# A helical minibinder against an archaeal UPF0235 protein

A lone tryptophan, the only one in the archaeal UPF0235 protein DWC01_06630, marks the site on this target. It sits in a loop beside an arginine, and the rest of the site combines strands rich in threonine and serine with loops carrying further charged residues. The binder is an 84-residue helical miniprotein. All structures and outcomes here come from computation, and none has been measured at the bench.

Target sequence: MDLGRCLTSTLDGAVVLDVEVQPGSTRQGVTGYNKWRSRLCVAVRVEAKQGQANQALVHVLAAQFGIKVAQIEVSTGHRSKQKSLRITASTHTELLERMRVLVEAVQ

Starting binder: SDEERKKLINDTKKAIDNIRDTIDKILRTIDFYRDLLEKHGGKLSEETKKKIREAIKALDELAKALQKIVANLIALLAALKAMQ

Predicted structure:
């Protein structure tokens, strides 16, 4: 499983995470990994209303990664199910390991 | 000079915004084709559906490449602001 394909380190030490979001779900959290598009799959309970889904996504991932909401933000794809998040609190290695645990827990 | 640095900072900010706008257009094009497959896929040949899926994959790869460029331009912007 090539989870590293959804993570990009920046020159200033941040990490960019590529996700695919399912709004209006009965579940909240990481639900899997899309190998075809190399995106972490994340579900949120809120409907796909602008701002609400992005806010919910940030809160859900902050909780699952064990970081503060202020340390994660949507950087692109604000109006799309395909989004990228900029994360400043964790290293590439820490995020990769945490994602592996989360994805394995739902398989 | 300081004027040259400030101009480069402004130009870099403009490049970031322009590339973000391009990424948004690509992502909306992907959404259009996914909706087409979902709503009209039964009326499309398997060959046509395959071509649409290949286009979606290529557009997604392009969007990811552009996001990487944006991420590095943000790092450049931070370096330019730190110069004296």
């Amino acid at each position: 499983m090539d989870l590293g394909r959804c993570l990009t380190s920046t020159l200033d030490g941040a990490v960019v995470l590529d996700v695919e979001v399912q709004p209006g779900s009965t579940r909240q959290g990481v639900t899997g990994y899309n190998k075809w598009r190399s995106r972490l799959c994340v579900a949120v309970r809120v409907e796909a209303k602008q701002g609400q889904a992005n806010q919910a996504l940030v809160h859900v991932l902050a909780a699952q990664f064990g970081i503060k909401v202020a340390q994660i933000e949507v950087s692109t794809g604000h109006r799309s199910k395909q989004k990228s998040l900029r994360i400043t609190a964790s290293t590439h290695t820490e995020l990769l390991e945490r994602m592996r645990v989360l994805v394995e827990a739902v398989q | 000079s300081d004027e040259e640095r400030k101009k480069l900072i402004n130009d870099t900010k403009k490049a970031i915004d322009n590339i973000r706008d391009t990424i948004d257009k690509i992502l909306r094009t992907i959404d259009f084709y996914r909706d087409l497959l979902e709503k009209h896929g039964g009326k499309l040949s398997e060959e046509t559906k395959k071509k649409i899926r290949e286009a979606i994959k290529a557009l997604d790869e392009l969007a990811k490449a552009l996001q990487k460029i944006v991420a590095n331009l943000i790092a450049l912007l931070a370096a330019l602001k730190a110069m004296q």

Each trial makes one or more substitutions in the incumbent, the best binder so far, and is compared with it. The starting design cannot be placed reliably on the target.

## Helix 2 and the target's strands

Trial 1 makes p.Ala75Gly in helix 2 and ranks level with the start. Glycine removes a methyl group and generally loosens a helix, but neither version has a dependable pose, so there are no contacts to compare. The start remains the incumbent.

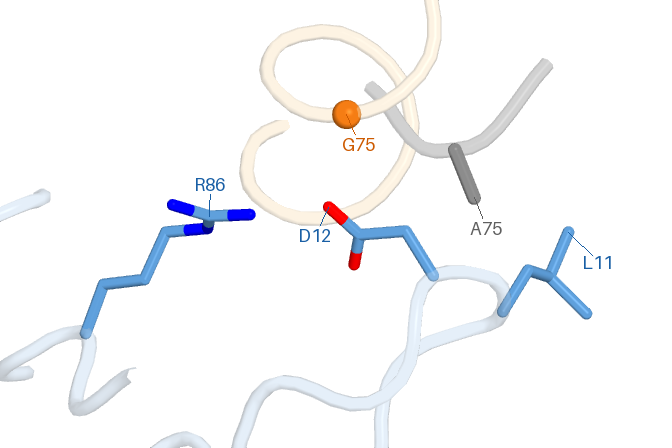
The p.Ala75Gly site, with the old side chain in gray, the new residue in orange and target Leu11, Asp12 and Arg86 in blue. In every panel, a dashed line is a polar contact in that particular model; a bond that most other predictions lack is treated as absent in the text.

In trial 2, p.Gln67Leu also scores about the same and is not kept. A polar side chain on helix 2 becomes a hydrophobic one of similar size, and the binder's placement stays uncertain.

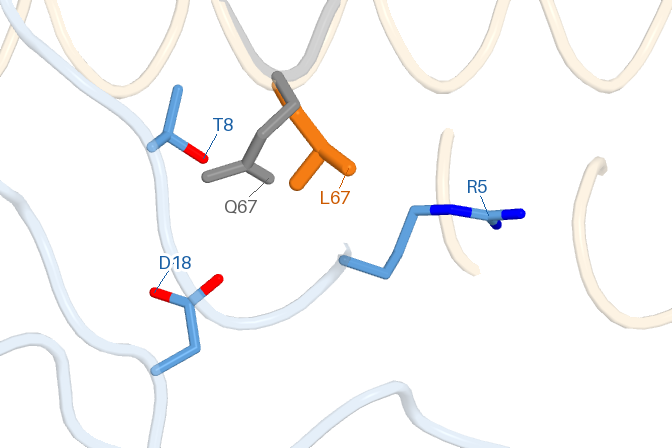
The p.Gln67Leu site with target Arg5, Thr8 and Asp18, the old binder laid onto the new pose.

Trial 3, p.Gln67Ala, ranks far higher and becomes the incumbent. The binder now takes a well-defined pose, with its Ala67 against target Thr76. Since leucine made no difference, size probably matters more than hydrophobicity: a methyl group may let the helix lie close to the strand where longer side chains hold it away.

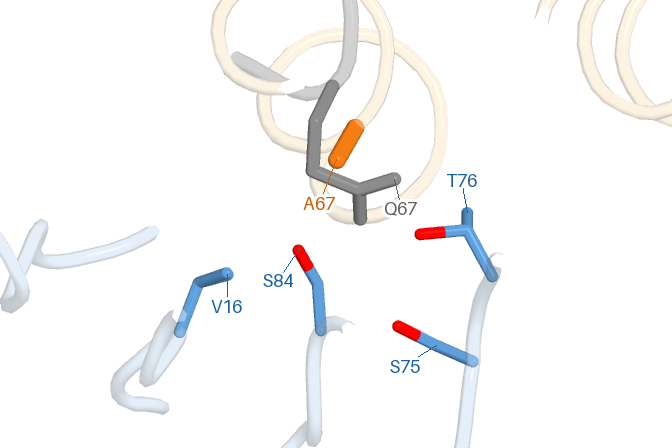
The p.Gln67Ala site with target Val16, Ser75, Thr76 and Ser84.

## Both helices and the arginine-bearing loops

Trial 4 combines p.Asp31Lys/p.Asp60Gln/p.Ala75His and scores far below the incumbent. Beforehand, binder Asp31 grazes target Ser80 and Gln82, Asp60 forms salt bridges with target Arg37 and Arg39, and Ala75 rests on target Asp12. The variant has no reliable pose. Losing acids near a basic surface could be responsible, as could crowding by histidine, but the effects cannot be separated.

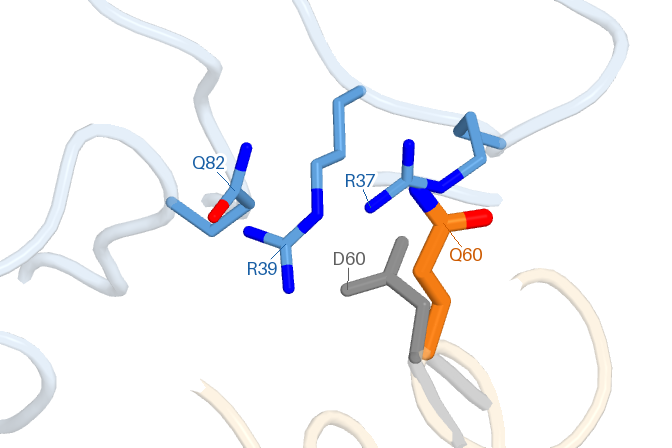
The p.Asp60Gln site with target Arg37, Arg39 and Gln82, the variant laid onto the earlier pose.

The substitution in trial 5, p.Lys64His, is predicted to impair binding severely. Binder Lys64 lies against target Asp18 and Arg39 and hydrogen-bonds to the backbone of Arg37 and Ser38. Histidine keeps most of this and adds a hydrogen bond to Asp18, but loses the one to Ser38. That modest change hardly explains the drop, though lysine's reach and positive charge may matter.

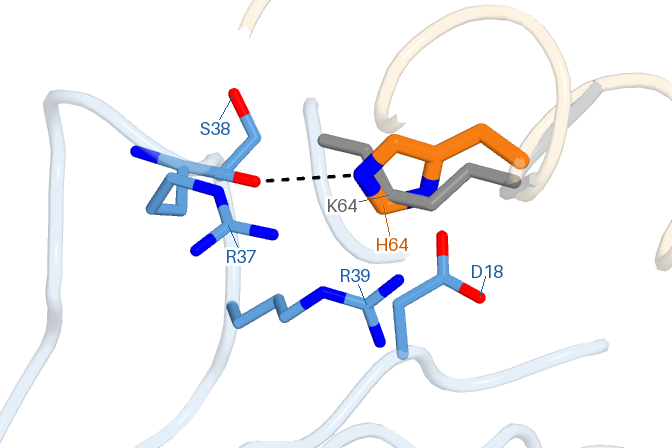
The p.Lys64His site with target Asp18, Arg37, Ser38 and Arg39.

With p.Asp24Met on helix 1, trial 6 ranks far lower. Binder Asp24 only brushes target Gly77, yet with methionine the complex is no longer well defined. So light a contact does not account for this; an acid may simply suit a loop that also carries target Arg79.

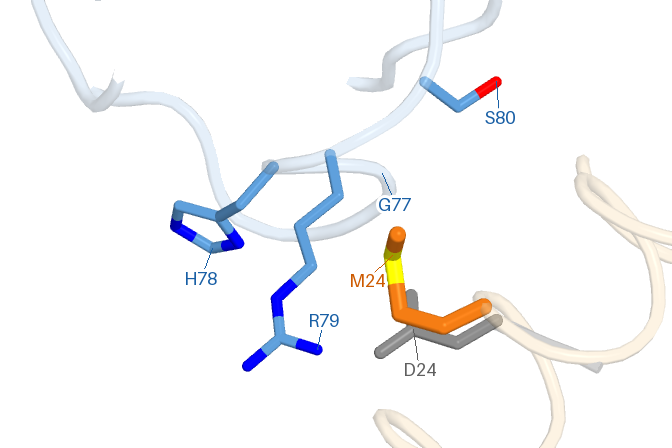
The p.Asp24Met site with target Gly77, His78, Arg79 and Ser80, the variant laid onto the earlier pose.

Trial 7 makes p.Lys64Phe and scores far below the incumbent. No trustworthy pose remains. Phenylalanine cannot donate lysine's hydrogen bonds to the backbone of target Arg37 and Ser38, and, taken with histidine, it suggests that a rigid ring is a poor replacement for a flexible amine here.

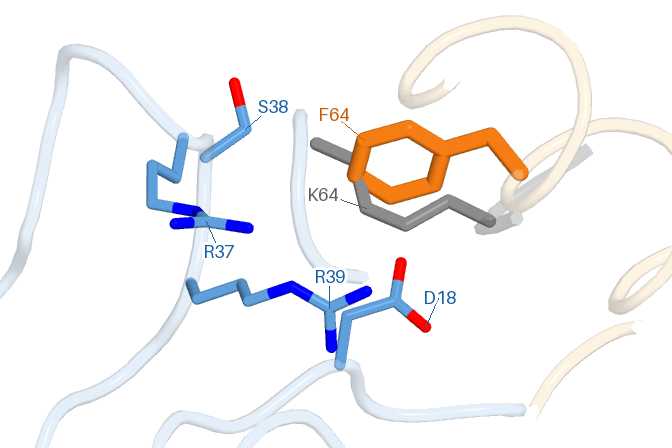
The p.Lys64Phe site with target Asp18, Arg37, Ser38 and Arg39.

Trial 8 reverses a charge on helix 1 with p.Arg34Glu, which is predicted to improve binding and is carried forward. Binder Arg34 pairs with target Glu20 but also sits close to the like charge of target Arg37. Glutamate gives up that pairing for salt bridges with target Arg37 and Lys81, apparently turning a local repulsion into an attraction.

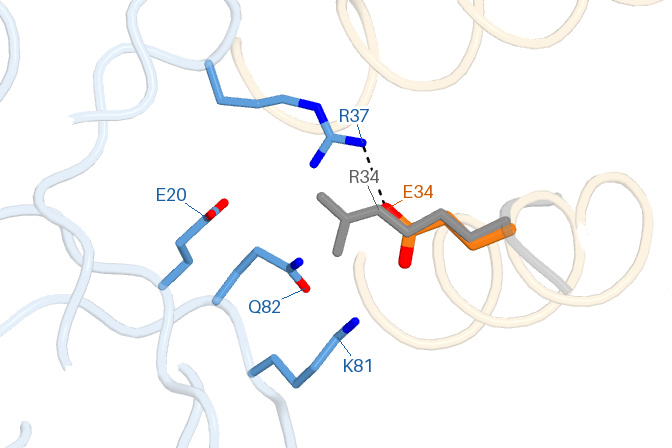
The p.Arg34Glu site with target Glu20, Arg37, Lys81 and Gln82.

## From the tryptophan loop to the Thr76 strand

In trial 9, p.Lys57Phe/p.Lys64Gln/p.Ala67Gln ranks far lower. The incumbent has Lys57 on target Trp36, Lys64 against target Asp18 and Arg39, and Ala67 on target Thr76, whereas the variant cannot be placed with confidence. Restoring Gln67 undoes trial 3 and might be enough, but both lysines are lost at the same time.

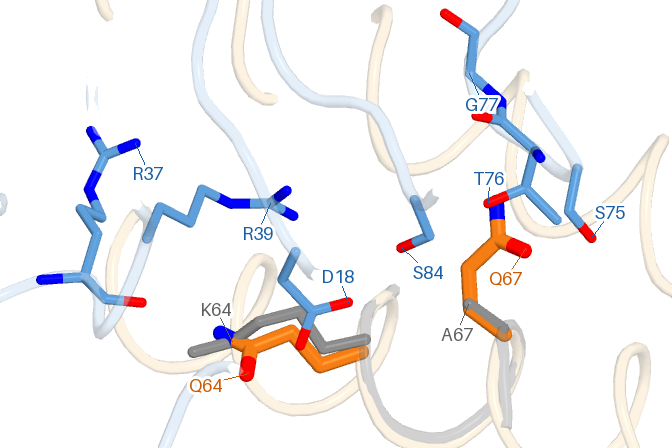
The p.Lys64Gln/p.Ala67Gln sites with target Asp18, Arg37, Arg39 and Thr76, the variant laid onto the earlier pose.

Trial 10, p.Lys57Gln, leaves the ranking essentially unchanged, and the incumbent stays. Binder Lys57 both leans on target Trp36 and hydrogen-bonds to its backbone. Glutamine retains only the hydrogen bond, which suggests that the packing and the positive charge contribute little.

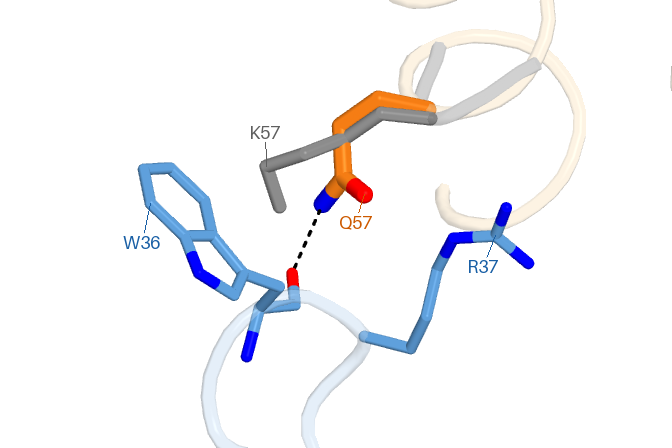
The p.Lys57Gln site with target Trp36 and Arg37.

Trial 11 introduces p.Val70Glu and scores below the incumbent. Binder Val70 packs against target Thr76, while glutamate merely skims Ser75 and Thr76. Elsewhere, binder Arg20 loses its hydrogen bond to the target Ser75 backbone, and binder Leu27 and Ile74 lose their packing on target Gln82 and Arg86, respectively. A carboxylate is probably a poor partner for the threonine's methyl group, and the disturbance seems to reach both helices.

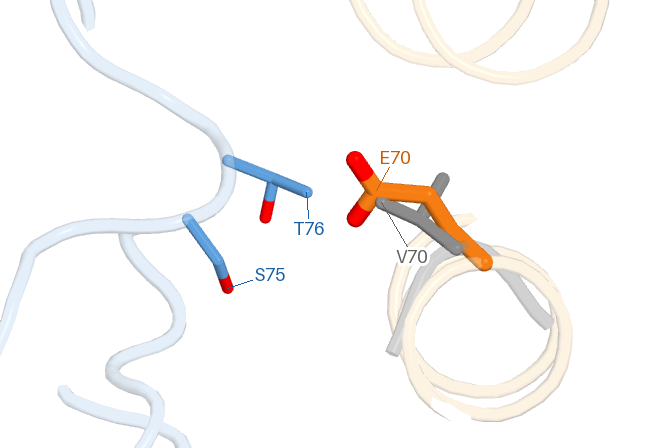
The p.Val70Glu site with target Ser75 and Thr76.

For trial 12, p.Arg20Gln/p.Ala63Val/p.Lys64Gln is predicted to impair binding greatly. Binder Arg20 and Lys64 normally hydrogen-bond to the target backbone at Ser75 and Arg37, respectively, while Ala63 has no consistent partner. The variant's pose is uncertain. This fits the earlier sensitivity of Lys64, although losing the arginine or adding valine's bulk may contribute.

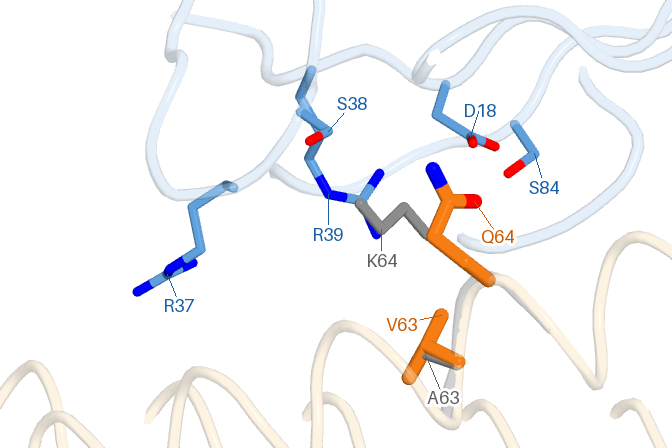
The p.Ala63Val/p.Lys64Gln sites with target Asp18, Arg37, Arg39 and Ser84, the variant laid onto the earlier pose.

## Helix 1 over Ser80 and Gln82 of the target

Trial 13, p.Leu27Lys, ranks far lower. Binder Leu27 lies across target Ser80 and Gln82. Lysine still touches Ser80 and hydrogen-bonds to the Gln82 backbone, but it brings a positive charge close to target Arg39. Repulsion and poorer packing probably outweigh both that bond and a salt bridge regained between binder Asp60 and target Arg37.

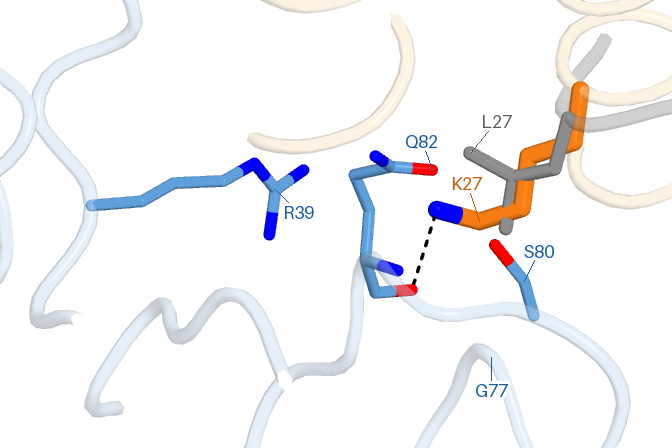
The p.Leu27Lys site with target Arg39, Gly77, Ser80 and Gln82.

Trial 14 joins p.Leu27Ala/p.Glu34Lys/p.Ile74Val and also scores far below the incumbent. Binder Ala27 scarcely reaches target Ser80 and Gln82, and Lys34 replaces glutamate's salt bridges with a like charge beside target Arg37. Binder Val74 preserves the packing on target Arg86, though binder Asn72 comes away from target Thr10. The first two substitutions look the likelier causes, but neither is tested alone.

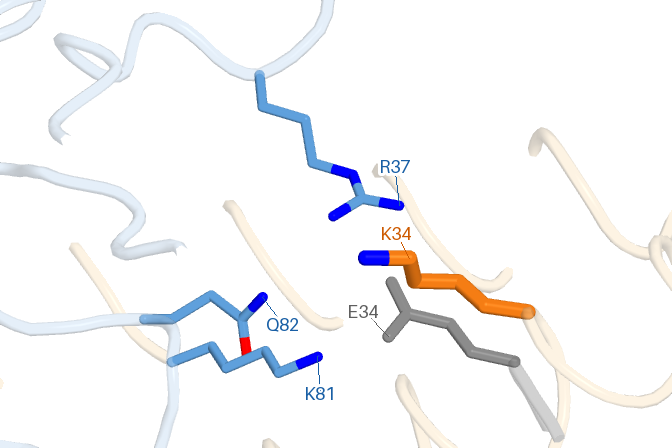
The p.Glu34Lys site with target Arg37, Lys81 and Gln82.

## Around Thr8, Val16 and Asp18 of the target

In trial 15, p.Glu34Gln/p.Lys57Trp/p.Lys68Asn ranks on a par with the incumbent and is not adopted. Binder Gln34 loses the salt bridges to target Arg37 and Lys81, while Trp57 keeps lysine's contacts with target Trp36. Binder Asn68 stays on target Thr8 without the salt bridge to Asp18, and binder Asp60 regains its bridge to target Arg37. Gains and losses may cancel, or avoiding a positive charge at position 34 may matter more than supplying a negative one.

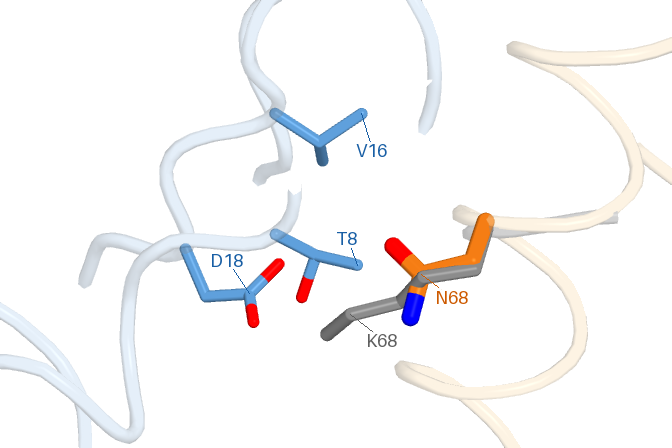
The p.Lys68Asn site with target Thr8, Val16 and Asp18.

Trial 16 makes p.Ile23Val/p.Arg28Asp/p.Lys68Val, scores above the incumbent and replaces it. Binder Val23 packs on target Thr76 as isoleucine did. Asp28 forms a salt bridge with target Arg79, where the binder previously presented a like charge. Val68 gives up the bridge to target Asp18 but touches Val16 as well as Thr8. Binder Asp24 also settles against target Arg79, and binder Asp60 pairs with target Arg37. Better charge matching and added hydrophobic contact are both plausible reasons, so the credit belongs to the set.

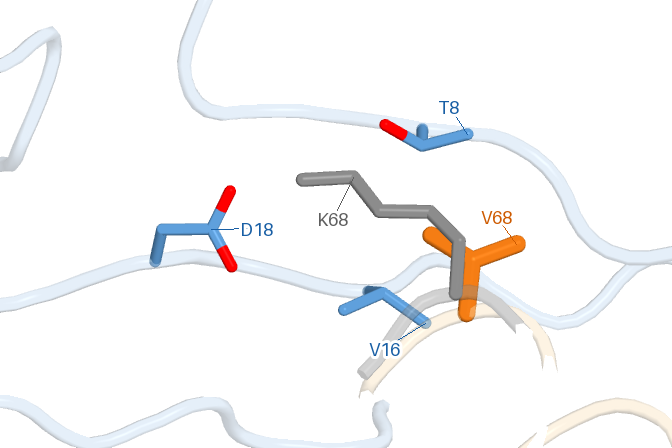
The p.Lys68Val site with target Thr8, Val16 and Asp18.

Trial 17, p.Lys14His/p.Asp60Gln/p.Ala67Lys, is predicted to impair binding sharply. The binder adopts a different pose, with position 14 lacking a steady contact before or after. Binder Gln60 loses the salt bridges to target Arg37 and Arg39 and only grazes Arg5, while Lys67 pairs with target Asp18 in place of alanine's contact with Thr76. Lysine is probably too long for the original fit, although the missing acid could matter too.

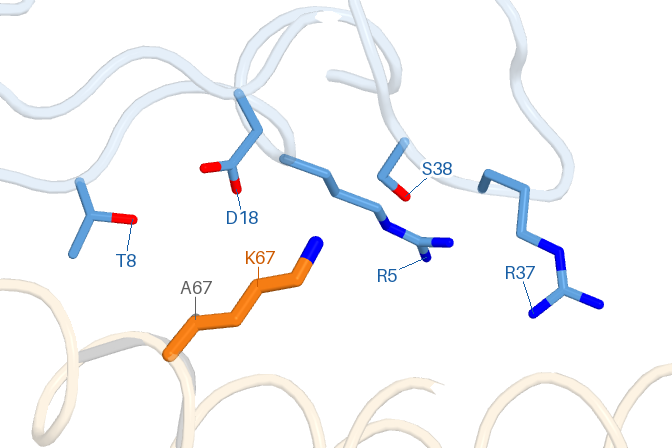
The p.Ala67Lys site with target Arg5, Thr8, Asp18 and Arg37, the old binder laid onto the new pose.

## The whole interface

The best design is that of trial 16, which carries p.Ile23Val/p.Arg28Asp/p.Arg34Glu/p.Gln67Ala/p.Lys68Val. It ranks far higher than the start, and its interface is predicted with confidence.

Final binder: SDEERKKLINDTKKAIDNIRDTVDKILDTIDFYEDLLEKHGGKLSEETKKKIREAIKALDELAKALAVIVANLIALLAALKAMQ

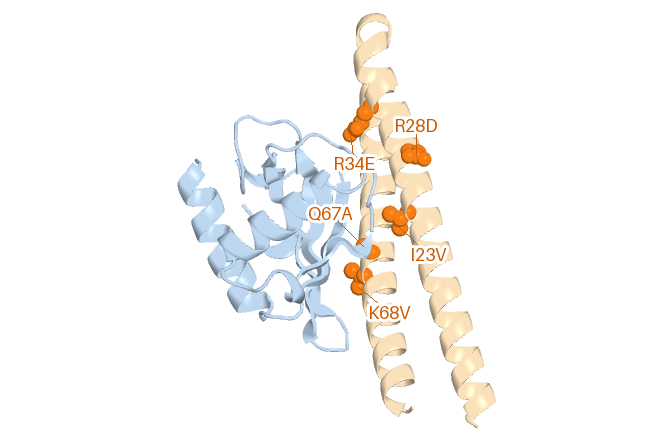
The final complex, with the target in pale blue, the binder in pale orange and side chains that differ from the start as orange spheres.

The predictions favor a close, nonpolar fit around target Thr76, with alanine at binder position 67 supported by Val70 and Val23. Binder Leu27 extends this packing over target Ser80 and Gln82, and Val68 covers target Thr8 and Val16. They also favor lysine at binder position 64, lying against target Asp18 and Arg39 and reaching the Arg37 backbone. Position 57, beside target Trp36, is more forgiving, with the tolerated residues all keeping the backbone hydrogen bond.

Around these contacts, the preferred design meets the target's arginines with acids: binder Asp24 and Asp28 face Arg79, Glu34 faces Arg37, and Asp60 spans Arg37 and Arg39, though positions 28 and 60 are only varied in combinations. On the binder, the predictions argue against bulk at 67, rings at 64, methionine at 24, glutamate at 70, and positive charge at 27 or 34.